The target was a Rieske domain-containing protein from Candidatus Schekmanbacteria: MRRRTFLDYCIGGGVTAWAVLTAYTGLAFLWPTKSSTTEEGSEGTTIALSEIPVGNASKISYKGKPTIVVHTQEGVFALSAICPHLGCLVNWHPDEKQIACPCHAAKFDLRGNVLGGPSPGPLESYKAEIINDQIKIG

The starting binder was a nanobody: EVKLVESGGGLVQPGGSLRLSCAASGSISIGLAMGWYRQTPGKQRDLVADIISDGRTDYGDSVKGRFTISRDNTKNTVYLQMNSLKPEDTAVYYCYGVGYDYEAYWGQGTQVTVSS

The site spanned the target's strand residues K59 to S61, nearby P66, a stretch from I82 to N91, and the loop at P102 to H104. The binder's framework lay along the strand, while its complementarity-determining regions (CDRs) covered much of the rest. Numbering is sequential along each chain, not by an antibody scheme.

Binding was never measured; all structures and outcomes here were computed. Each trial began from the best design so far, called the parent.

## Trial 1: I52D

Compared with the parent, the binder carrying I52D showed no change in predicted affinity. In CDR2, aspartate lay against target C88 and C103 as isoleucine had. Salt bridges appeared elsewhere without a net benefit, and I52 stayed.

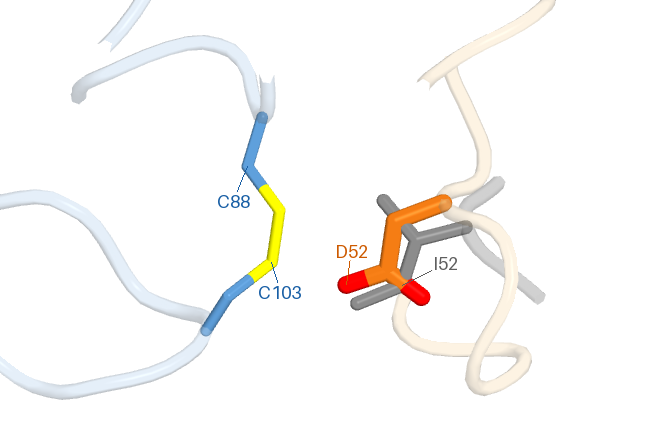
I52D beside target C88 and C103, with the old side chain gray, the new one orange and target residues blue. These views use one predicted model apiece and draw its polar contacts as dashes; only those that persist from model to model count as bonds in the text.

## Trial 2: D50I

Under D50I, predicted affinity went down. The CDR2 aspartate had rested against target L89. Isoleucine might seem a natural partner for leucine, but the variant could not be placed reliably, leaving the loss unexplained. D50 stayed.

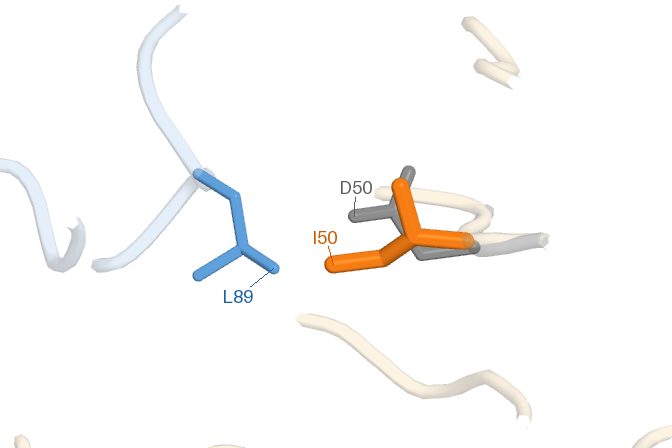
D50I near target L89, with the variant laid onto the parent's pose.

## Trial 3: Y102N

With Y102N, the parent was far outperformed in predicted binding. The CDR3 tyrosine had covered target P84 through G87 and hydrogen-bonded to the backbone of H85. Asparagine bonded to the P84 backbone instead, while binder L32 reached target C88 and binder K43 paired with target E51. The short amide may have let the binder settle differently. This variant became the parent.

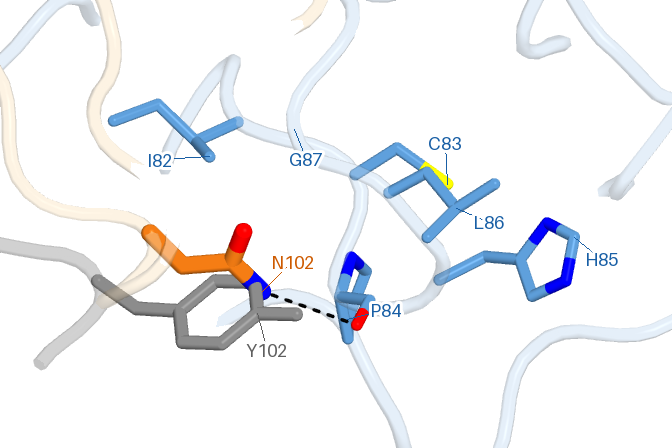
Y102N beside target I82 through G87.

## Trial 4: L32M

Carrying L32M, the binder was predicted to be stronger than the parent. In CDR1, methionine kept leucine's contacts with target L86 and C88 and added C103 and H104. Its longer, flexible side chain probably helped it span both target segments. The swap was kept.

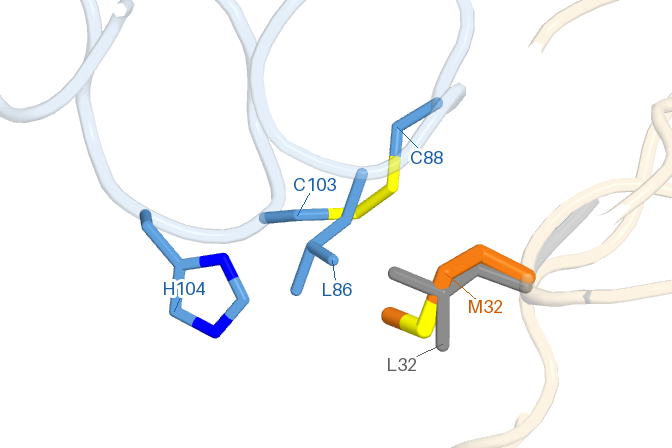
L32M among target L86, C88, C103 and H104.

## Trial 5: D50S

Relative to the parent, D50S brought a loss of predicted affinity. Serine only grazed target L89, where aspartate had made firm contact, and binder I52 lost target P102. Losing both reach and negative charge near target K59 may have mattered. D50 stayed.

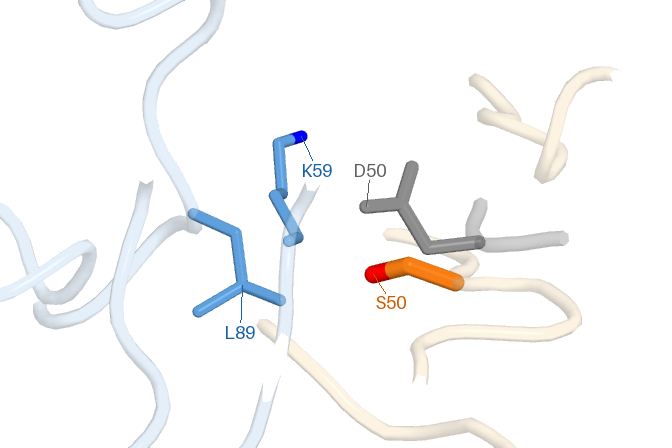
D50S near target K59 and L89.

## Trial 6: I52K

Under I52K, computed affinity fell. Isoleucine had touched target P102 and C103, but lysine held only C103, and binder Y37 lost its hydrogen bond to the backbone of target I60. Since aspartate had been tolerated, length or positive charge seemed a likelier problem than polarity. The swap was dropped.

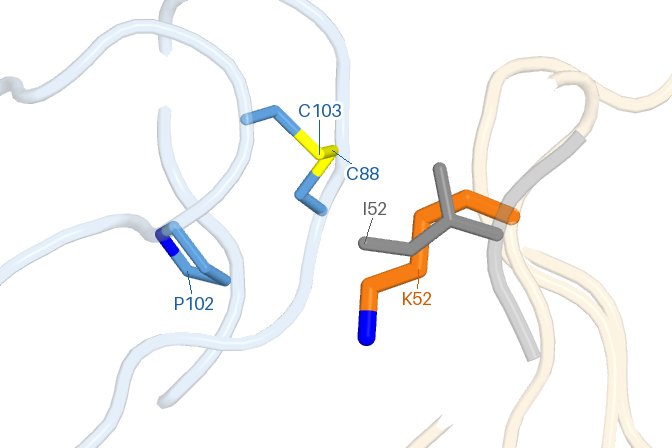
I52K near target C88, P102 and C103.

## Trial 7: Y96F

With Y96F, the parent was matched in predicted binding. Both rings, at the base of CDR3, lay against target L89, suggesting that the hydroxyl contributed little. The parent was unchanged.

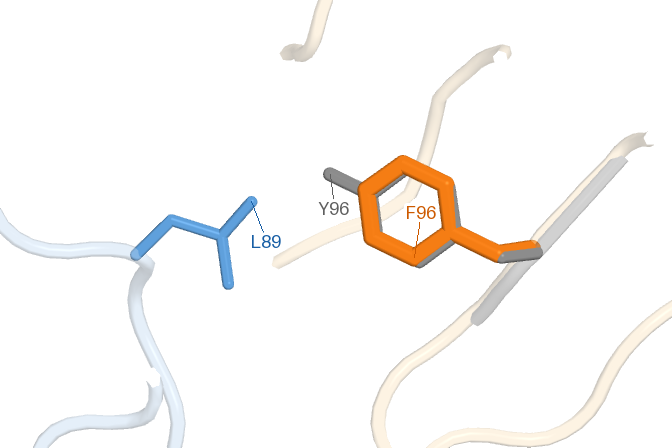
Y96F against target L89.

## Trial 8: Y96L

Carrying Y96L, the binder was expected to bind more tightly than the parent. Leucine met target P66 in place of L89, which binder A33 now touched. Removing the ring may have allowed a closer fit. Binder D50 also formed a salt bridge with target K59, but that had happened with Y96F too, without a gain. L96 was carried forward.

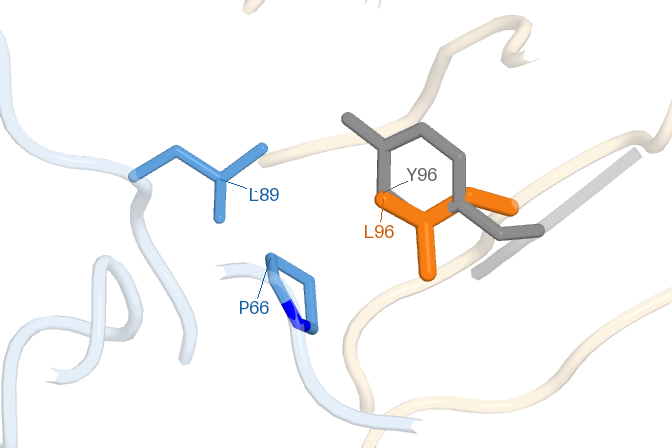
Y96L with target P66 and L89.

## Trial 9: I52V and R56K

Against the parent, the binder carrying I52V and R56K showed a gain in predicted affinity. The smaller valine kept target C103 and traded P102 for C88. Lysine, like arginine, lay against target P102 and hydrogen-bonded to its backbone. Binder D58 also reached target N91. Both CDR2 swaps were kept, though their contributions could not be separated.

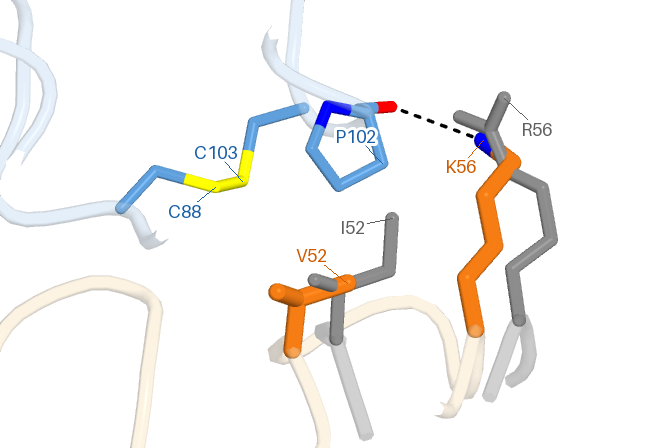
I52V and R56K beside target C88, P102 and C103.

## Trial 10: A33I

Under A33I, modelled affinity went down. Isoleucine still touched target C88 and L89 but lost alanine's backbone hydrogen bond to G87, and neighbouring binder M32 lost its hold on target L86. The branched side chain probably pushed CDR1 away from the target's backbone. A33 stayed.

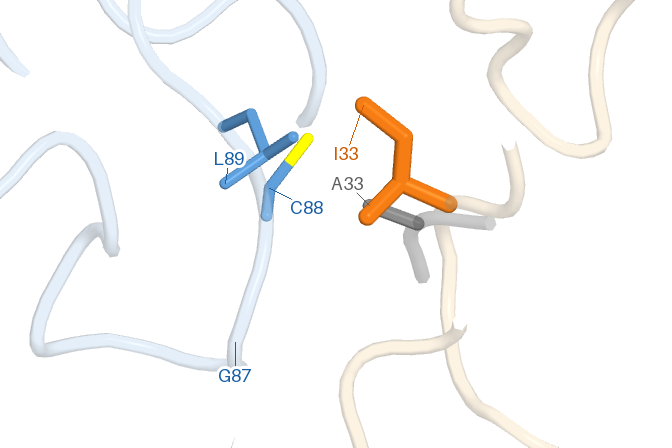
A33I against target G87, C88 and L89.

## Trial 11: V98L

V98L left the parent evenly matched in predicted binding. In CDR3, leucine added target C88 to valine's contacts with I82, G87 and L89. Binder M32, however, lost its backbone bonds to target L86 and G87, perhaps cancelling any benefit. V98 stayed.

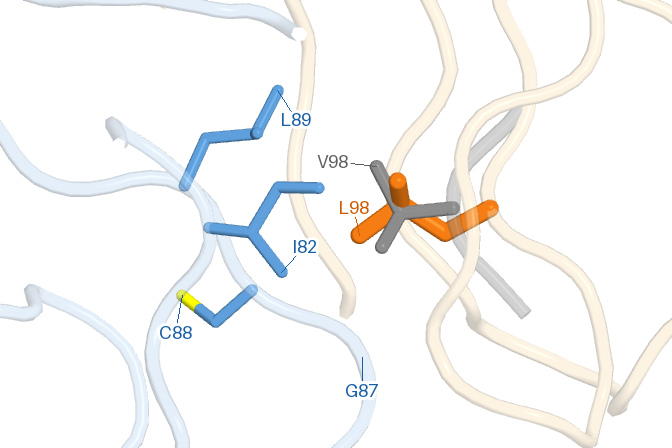
V98L among target I82, G87, C88 and L89.

## Trial 12: A104L

Carrying A104L, the binder was predicted to be weaker than the parent. The CDR3 alanine had touched target P66, and leucine reached K65 and I82 as well. Yet binder L96 lost target P66 and binder V98 lost target I82, suggesting that the larger side chain displaced its neighbours. A104 stayed.

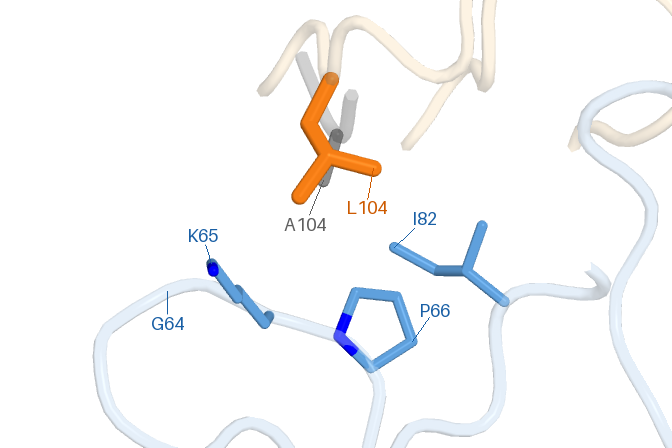
A104L near target G64, K65, P66 and I82.

## Trial 13: N102T

Compared with the parent, N102T produced no change in computed affinity. Asparagine by now touched target I82 and P84 and hydrogen-bonded to the backbones of P84 and G87. Threonine kept only contact with P84, and CDR1 lost backbone bonds too. The contacts did not explain this tolerance. N102 stayed.

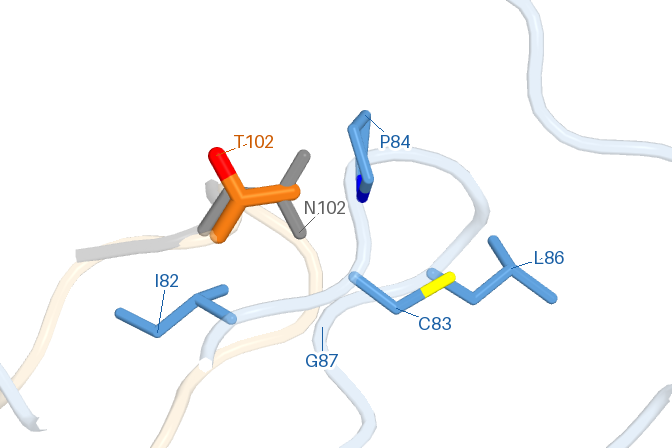
N102T near target I82, P84 and G87, with the parent laid onto the new pose.

## Trial 14: D50Y and N102Y

Under D50Y and N102Y together, predicted affinity dropped sharply. Binder Y50 met target C88 and L89, bonding to the L89 backbone, but gave up the salt bridge with K59. Binder Y102 bonded to the backbones of target P84 and H85 but lost I82 and G87. Binder M32 also lost its backbone bonds. Tyrosine had been the poorer choice at 102 before, and other replacements of D50 had hurt, so either swap could have contributed. Neither was kept.

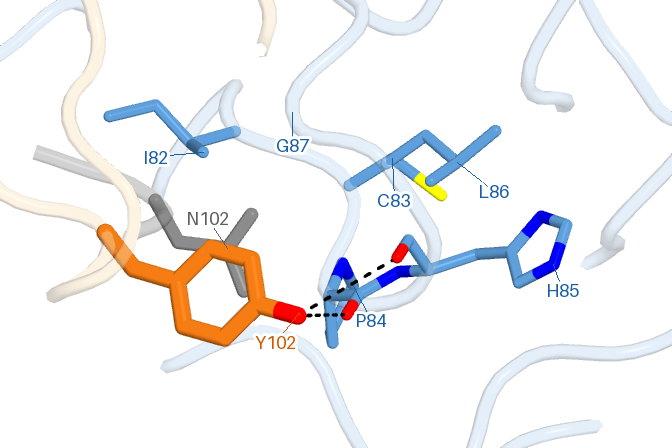
N102Y beside target I82 through G87.

## Trial 15: D54E

With D54E, the parent was equalled in predicted binding. This CDR2 aspartate only brushed target P102, and glutamate merely brushed P102 and C103, as might be expected at the rim of an interface. D54 stayed.

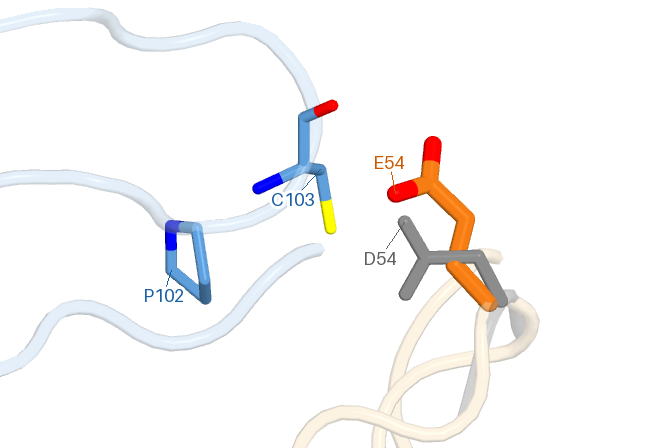
D54E near target P102 and C103.

## Trial 16: N102F

Carrying N102F, the binder was predicted to be no different from the parent. Phenylalanine spread over target I82 and P84 through G87, perhaps making up for the hydrogen bonds lost here and in CDR1. A ring was thus tolerated, so bulk alone seemed not to explain tyrosine's earlier showing. N102 stayed.

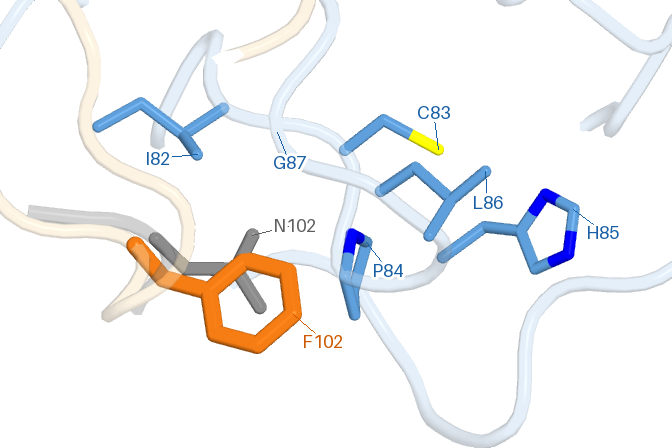
N102F beside target I82 through G87.

## Trial 17: G31F

Relative to the parent, the binder carrying G31F showed no shift in predicted affinity. The CDR1 glycine had skimmed target L86 and G87, and phenylalanine found no lasting partner. Binder M32 lost backbone bonds, at no evident cost. G31 stayed.

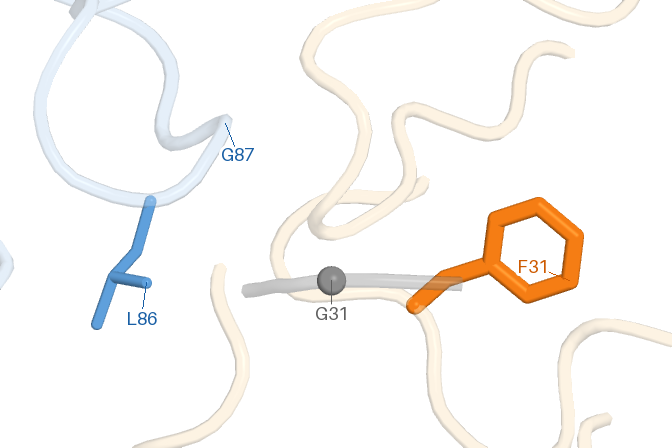
G31F near target L86 and G87.

## Trial 18: V98I

Under V98I, modelled affinity held steady. Isoleucine touched target I82, G87 and L89 just as valine had, so the extra carbon apparently added little. V98 stayed.

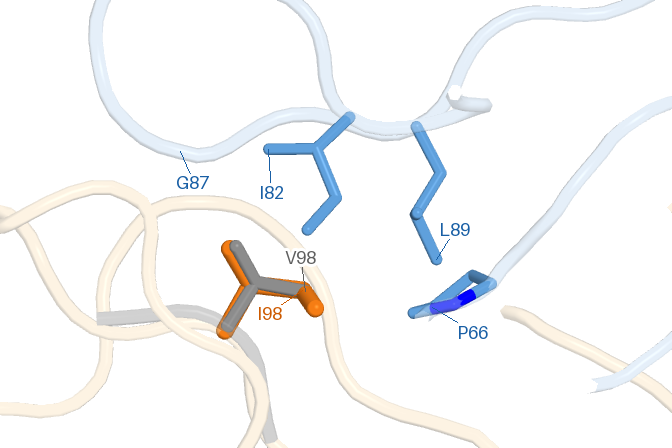
V98I among target P66, I82, G87 and L89.

## The final design

The best design came from trial 9 and carried L32M, I52V, R56K, Y96L and Y102N. Its interface was modelled with confidence, and it was predicted to bind far better than the starting nanobody.

Its sequence was: EVKLVESGGGLVQPGGSLRLSCAASGSISIGMAMGWYRQTPGKQRDLVADIVSDGKTDYGDSVKGRFTISRDNTKNTVYLQMNSLKPEDTAVYYCLGVGYDNEAYWGQGTQVTVSS

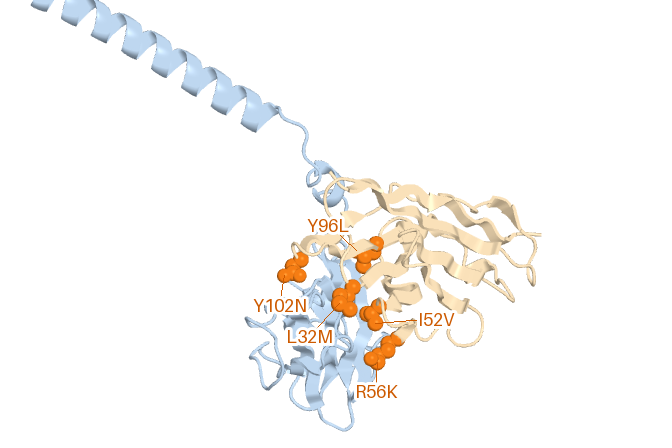
The final complex, with the target pale blue, the binder pale orange and side chains that differ from the start as orange spheres.

## What the target wants

The predictions favored a close fit along target I82 to L89. On the binder, that meant flexible methionine at 32, reaching toward target C103, small alanine at 33, and a medium aliphatic residue at 98. At binder 102, asparagine was much preferred to tyrosine, although threonine and phenylalanine later matched it. Near target P66, leucine at 96 beat the aromatics, and alanine at 104 beat leucine.

In CDR2, the predictions favored aspartate at 50, paired with target K59, and the combination of V52 and K56 against the target's P102 and C103. Framework residues Y37, Q44, R45, L47 and W106 held target K59 to G64, though none was varied.

The changes to avoid were replacing binder D50, placing lysine at 52, and adding bulk at 33 or 104. Extra contacts from one side chain brought no predicted gain when its neighbours lost their own hold.